Nanobody design against a stress-response A/B barrel protein

The target was a stress-response A/B barrel domain-containing protein, possibly just one domain of it, and the binder was a nanobody of 116 residues.

Target sequence: MSGPIRHIVMWRLRGETPDERAAARSKVKTLFEGLRGRIDGLTHIEVGVDVSDVDYACDVVLFSEFTDHAALAAYATHPEHLRVREALGDLRIGRFQVDYPIKETGA

Starting nanobody: EVQLVESGGGQVETGGSLRLSCQASGSTSSIGLMAWFRQRPGKEREFVATIIIRSGSTTYGSSVKGRFTISRDNAKSTVYLQMNSLKPEDTAVYYCYAMLILGDSWGQGTQVTVSS

Predicted structure:
Amino acid sequence: MSGPIRHIVMWRLRGETPDERAAARSKVKTLFEGLRGRIDGLTHIEVGVDVSDVDYACDVVLFSEFTDHAALAAYATHPEHLRVREALGDLRIGRFQVDYPIKETGA
Amino acid sequence: EVQLVESGGGQVETGGSLRLSCQASGSTSSIGLMAWFRQRPGKEREFVATIIIRSGSTTYGSSVKGRFTISRDNAKSTVYLQMNSLKPEDTAVYYCYAMLILGDSWGQGTQVTVSS
């Protein structure tokens, strides 16, 4: 039986102007954080927006946690998550991801 | 871009079996997982089964676990849904879905009708 999993995804986003890039970042943050409380087994969700502005930075990071592998698997195809993906359309132009188990310290 | 084509739907008696196929074409190396969903009359689309491309790991909806099996043939870029012990409540349009590195793709759907 698996334990808690951290799911981290970084995206580069479409946008030719600073205003378009800022709007894209805000849209990703709003849509994904809107899943808070609506997905069984999703125990933490936040979207960070890059402030470094170095050439190799992604635009945003999804930082999320799930109760176990089964919850993460169910999230992948959950209707609310799919609605977010549909609303984003082709806004995401690069993706990097790590999923890893969270070590529990006791109990 | 990935295109998905379903086949294998039809009418079958309660207790019977059907096998659905979904063939992917285009940029198939970008597919991370494939899945089946269904939409029963008057209901929202619901999850049926998933297979993770890299690991082969599968997950099933509670109403179909033990009766349905998702599988894939990597050489043909095809996934299958073997549906056994079919019940009238399995009557639905079944959709193939692919989650890509960037974006996703849906098939057009294939009707499955289970008669009493």

The site comprised target residues A73, A76, T77, H81, L82, R85 and E86 in helices, W11 and R95 in strands, and R14, G89, D90 and R92 in loops. Numbering runs sequentially along each chain, without an antibody scheme. All structures and binding outcomes here were computed, and none was measured.

At the start, the binder's framework residue F37 lay against target T77 and L82, and F47 against T77. CDR3 supplied the other main contacts, through Y97, M99 and residues 101 to 104. Each step mutated the reference, meaning the best design so far, and was compared with it.

Step 1 changed Y to E at position 97 in CDR3, and the variant was far inferior by the score. Binder Y97 had formed a hydrogen bond with target R85, whereas the variant had no reliable pose. Glutamate can pair with arginine, but it is shorter than tyrosine and lacks the ring, which may have mattered more than charge.

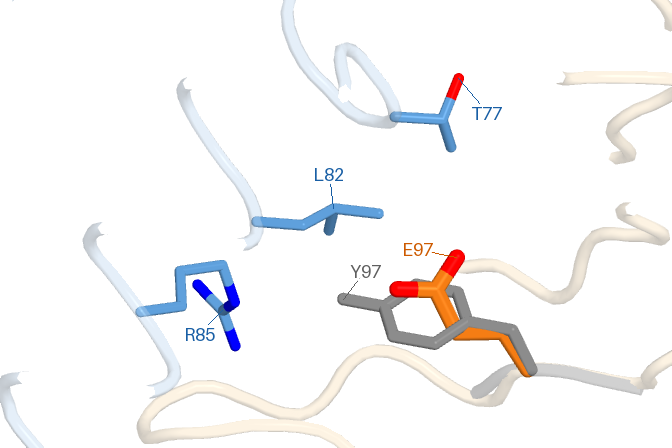
Y to E at position 97, overlaid on the earlier pose near target T77, L82 and R85, with the old side chain gray, the new one orange and target residues blue. Here and below, any dashes link polar atoms that lie close in one sampled model; the discussion ignores those that don't recur across predictions.

Step 2, T to D at position 59 in CDR2, was predicted to be very harmful. The threonine had only grazed target A73, and with aspartate the binder could not be placed confidently. So slight a contact does not explain so large a loss.

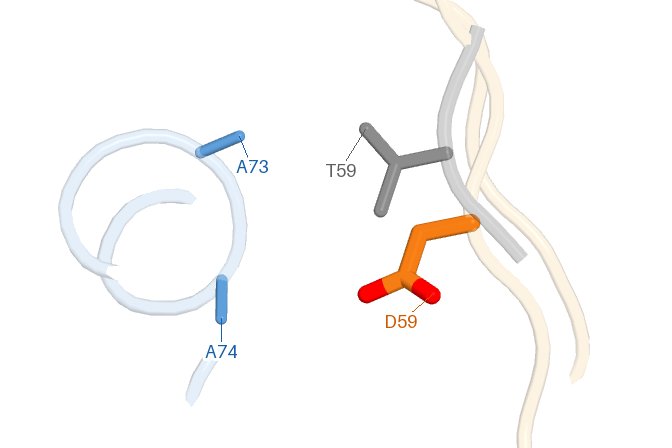
T to D at position 59, with target A73 and A74.

In step 3, L to S at position 102 was predicted to destabilize the complex greatly. The CDR3 leucine had rested on target R92, I93 and G94. Small, polar serine probably could not replace that packing, though the uncertain pose left this unconfirmed.

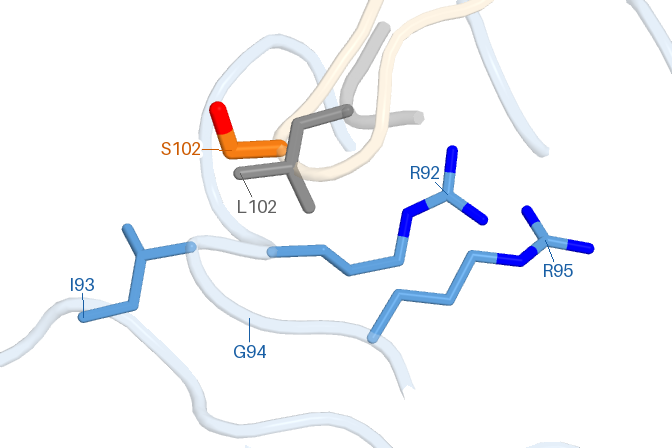
L to S at position 102, with target R92, I93, G94 and R95.

Step 4 combined Y to W at position 97 with L to P at position 102, and was far inferior by the score. It replaced both the hydroxyl that bonded to target R85 and the leucine lying along R92 to G94. No dependable pose emerged, and neither mutation could be blamed individually.

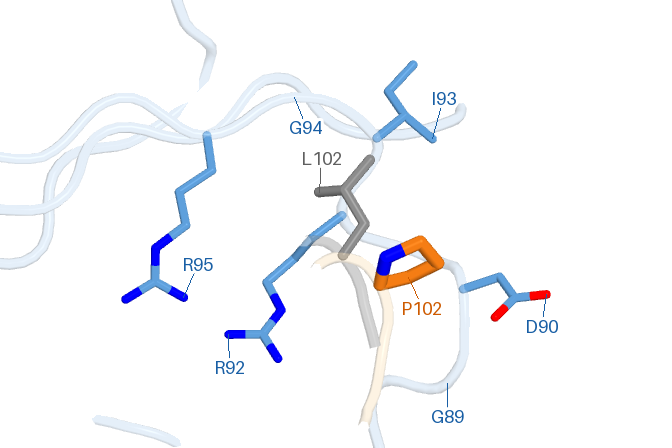
L to P at position 102, with target G89, D90 and R92 to R95.

Step 5 paired L to R at position 102 with D to T at position 104, a combination predicted to be very harmful. Binder D104 had made a salt bridge with target R85. Removing that acid and adding a positive charge near target R92 plausibly worsened the electrostatics, but the variant's contacts were unresolved.

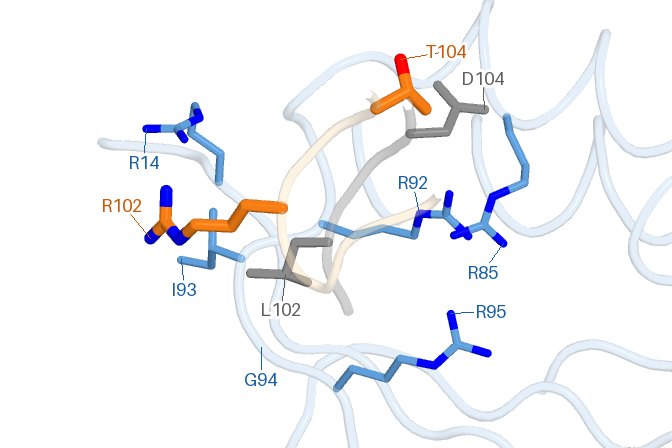
L to R at position 102 and D to T at position 104, with target R14, R85 and R92 to R95.

In step 6, T to S at position 50 together with L to P at position 102 was predicted to destabilize the complex severely. T50, in CDR2, had only brushed target T77, so the leucine's packing seemed the greater loss. The pose was again too uncertain to tell.

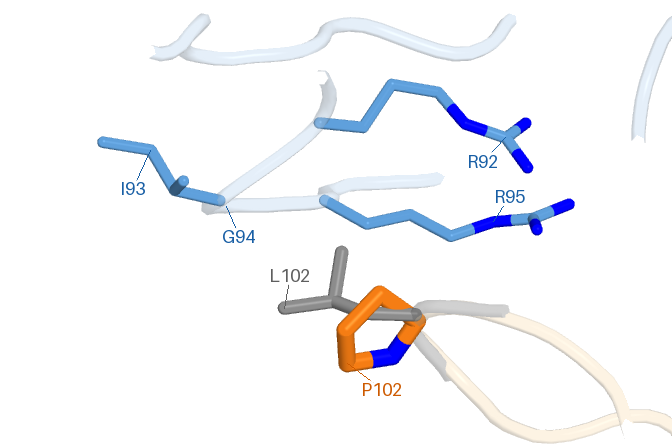
L to P at position 102, overlaid on the earlier pose beside target R92 to R95.

Step 7 made S to A at position 57 and G to I at position 103, and was inferior by the score. S57, in CDR2, had no consistent target contact, while the backbone of G103 had hydrogen-bonded to target R85. A branched residue might have disturbed that backbone geometry, although no trustworthy pose was available. The starting design remained the reference.

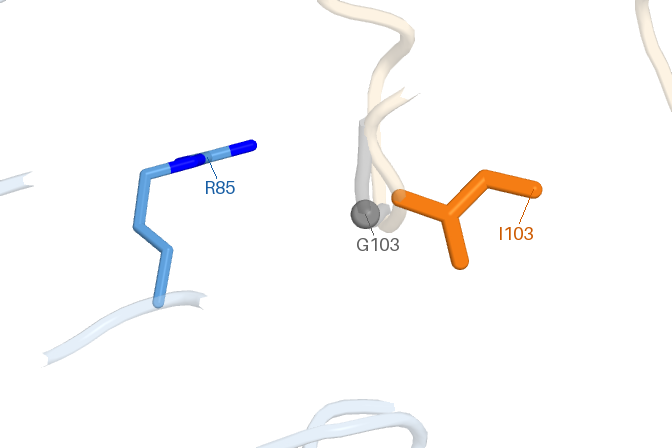
G to I at position 103, with target R85.

Step 8 changed I to E at position 101 and was predicted to be helpful. Both side chains packed against target R95. No salt bridge was seen for the glutamate, but its negative charge probably suited the arginine-rich surroundings. This variant became the reference.

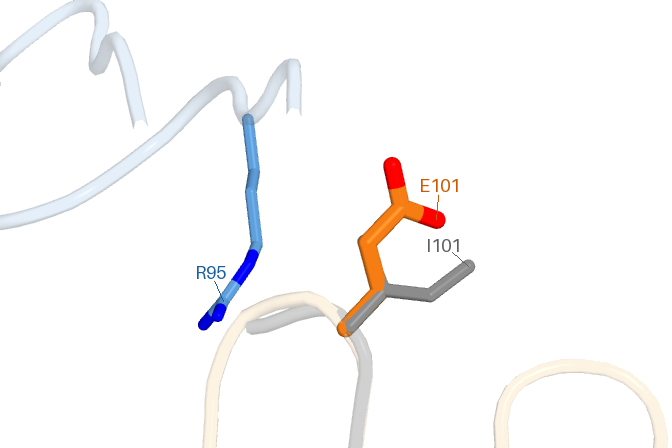
I to E at position 101, with target R95.

Step 9, M to L at position 99 with D to G at position 104, was far inferior by the score. Binder M99 had packed against target R85 while D104 paired with its charge. The variant had no reliable pose, perhaps because both supports for that arginine changed at once.

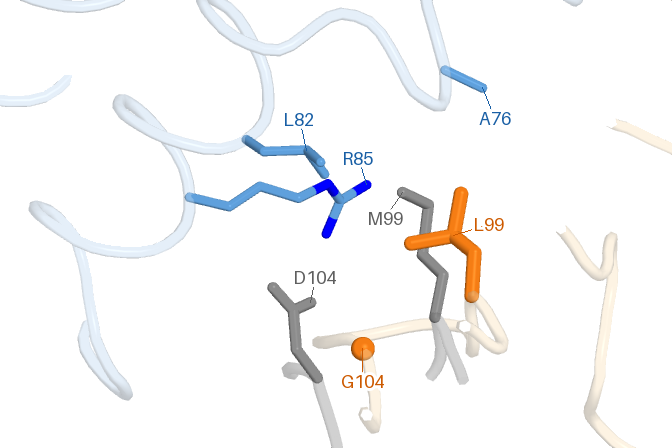
M to L at position 99 and D to G at position 104, with target A76, L82 and R85.

In step 10, M to A at position 99 and D to Y at position 104 were together predicted to be harmful. Alanine scarcely reached target R85. Tyrosine lay against R85 and E86 but could not form a salt bridge, and its packing apparently did not make up for the losses.

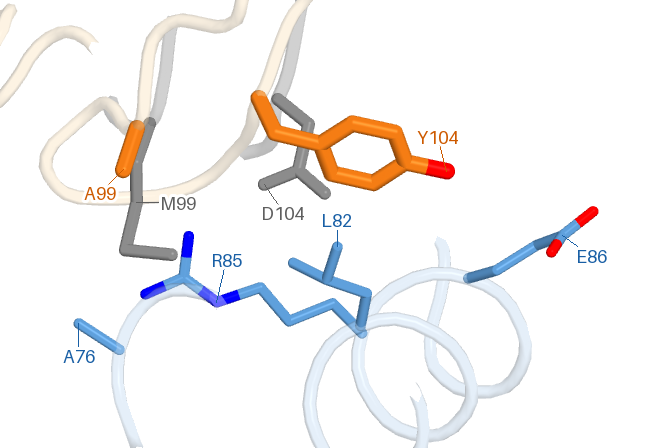
M to A at position 99 and D to Y at position 104, with target A76, L82, R85 and E86.

Step 11 joined L to I at position 33 with E to V at position 101, and was predicted to destabilize the complex. L33, in CDR1, had lightly touched target A76 and T77, and E101 had rested on R95. Losing the acid was a plausible cause, but the pose was uncertain and the mutations were not separated.

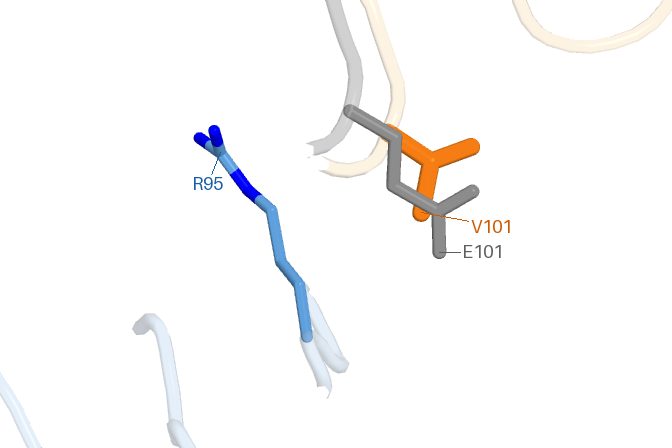
E to V at position 101, with target R95.

Step 12 returned to Y to W at position 97 and L to P at position 102, and the variant was far superior by the score. In the reference, Y97 now packed against target L82, and tryptophan kept that contact. Proline sat on target D90, whereas leucine had lain on I93 and G94. The backbone hydrogen bond to target R85 passed from binder G103 to L100, and binder E101 gained a salt bridge with R85 and packing against W11.

This variant became the reference. It differed from that of step 4 only in having E101, so the predicted value of the pair depended on that residue. One reading is that the pair rearranged CDR3 in a way that paid off only with an acid there to meet R85.

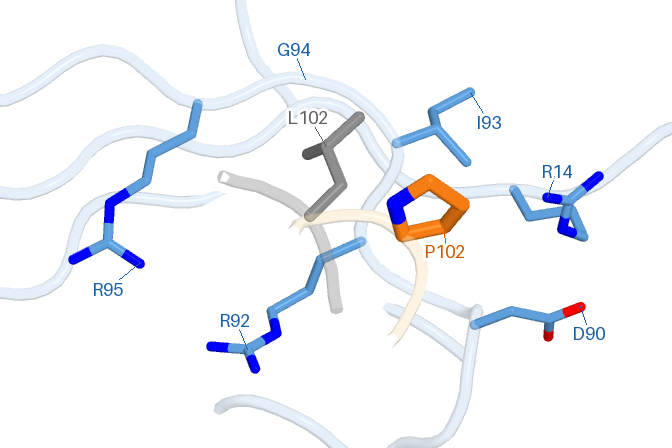
L to P at position 102, with target R14, D90 and R92 to R95.

In step 13, T to S at position 50 and G to I at position 103 were predicted to stabilize the complex, and both were carried forward. Serine, like threonine, only skimmed target T77. Glycine had hardly reached target G89, but isoleucine packed against G89 and D90, while binder E101 lost its contact with W11. The added packing was the likelier benefit, though it was not isolated. Unlike in step 7, the backbone at 103 no longer had a hydrogen bond with R85 to lose.

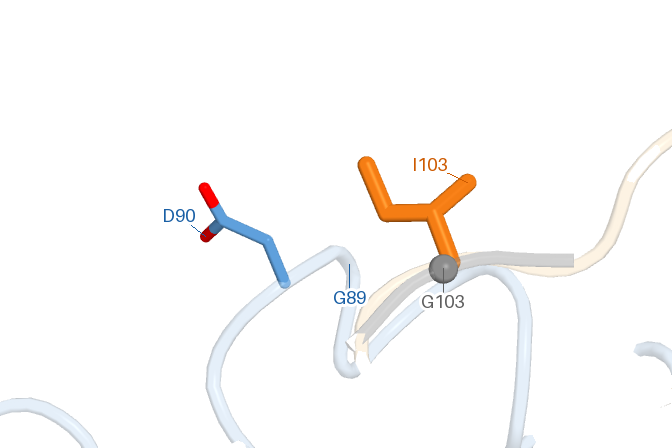
G to I at position 103, with target G89 and D90.

Step 14 made S to G at position 50 and I to M at position 103, and was predicted to be very harmful. Glycine lost the faint contact with target T77, while methionine still lay on G89 and D90. These small differences did not account for the size of the drop, though both new residues are more flexible.

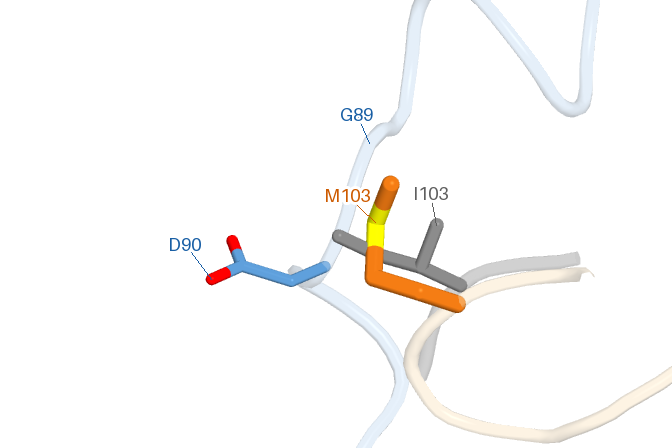
I to M at position 103, with target G89 and D90.

Step 15, E to A at position 101 with I to T at position 103, was far inferior by the score. In the reference, E101 formed salt bridges with target R85, R92 and R95 and packed against R92 and R95. Alanine merely grazed R92, and threonine made only marginal contact with G89 and D90. Both charge pairing and packing had been stripped away.

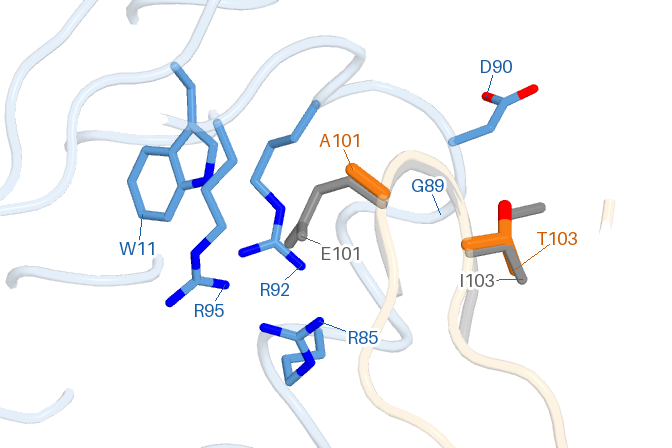
E to A at position 101 and I to T at position 103, with target W11, R85, G89, D90, R92 and R95.

In step 16, L to I at position 100 and E to D at position 101 were predicted to destabilize the complex. Isoleucine lost the backbone hydrogen bond that L100 had made with target R85. Aspartate kept the salt bridges with R85 and R95 but no longer engaged R92, probably because it is shorter. Either loss could have contributed.

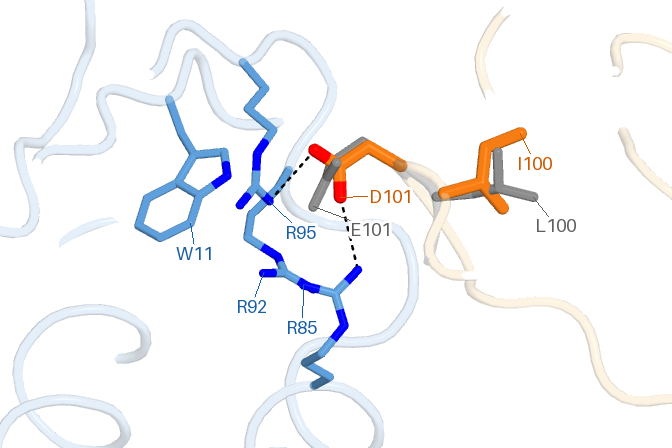
L to I at position 100 and E to D at position 101, with target W11, R85, R92 and R95.

Step 17 changed E to W at position 101 and was predicted to be very harmful. Tryptophan packed against target W11, R92 and R95, but the glutamate's salt bridges were gone. As a single mutation, it gave clear evidence that bulk could not stand in for negative charge in this model.

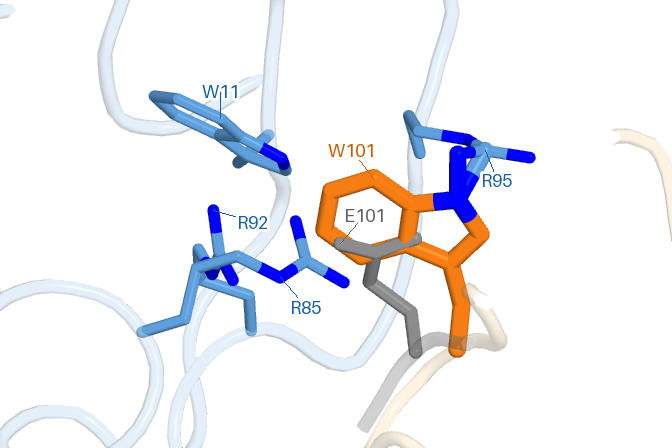
E to W at position 101, with target W11, R85, R92 and R95.

The best design overall was that of step 13, which had a confidently predicted interface and was far superior to the start by the score. It carried T to S at position 50, Y to W at position 97, I to E at position 101, L to P at position 102 and G to I at position 103.

Final nanobody: EVQLVESGGGQVETGGSLRLSCQASGSTSSIGLMAWFRQRPGKEREFVASIIIRSGSTTYGSSVKGRFTISRDNAKSTVYLQMNSLKPEDTAVYYCWAMLEPIDSWGQGTQVTVSS

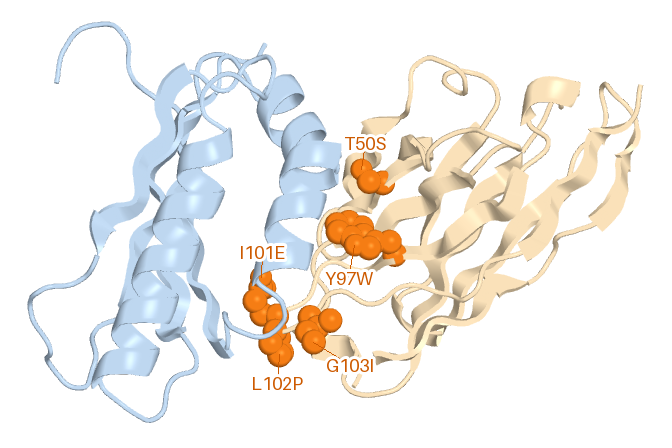
The whole final complex, with the target pale blue, the binder pale orange and the side chains that differ from the start as orange spheres.

The predictions favored a binder that met the target's arginines with acids. Glutamate at binder position 101 reached target R85, R92 and R95, while D104 also paired with R85. The same arginine received a backbone hydrogen bond from binder L100 and packing from M99, which touched A76 as well. Framework R45 added a salt bridge with target E86.

Elsewhere the predictions favored nonpolar side chains. The aromatic binder residues F37, F47 and W97 covered the helical patch at target T77 and L82, and P102 and I103 fitted against the loop at G89 and D90. These preferences depended on context, since W97 with P102 was predicted to help only once E101 was present.

The predictions argued against a neutral residue at binder position 101, against acids at 59 or 97, and against serine at 102, the last three tested only in the starting design. With less certainty, because the mutations came in pairs, they also disfavored shortening E101, giving up D104, or replacing M99, L100 or I103.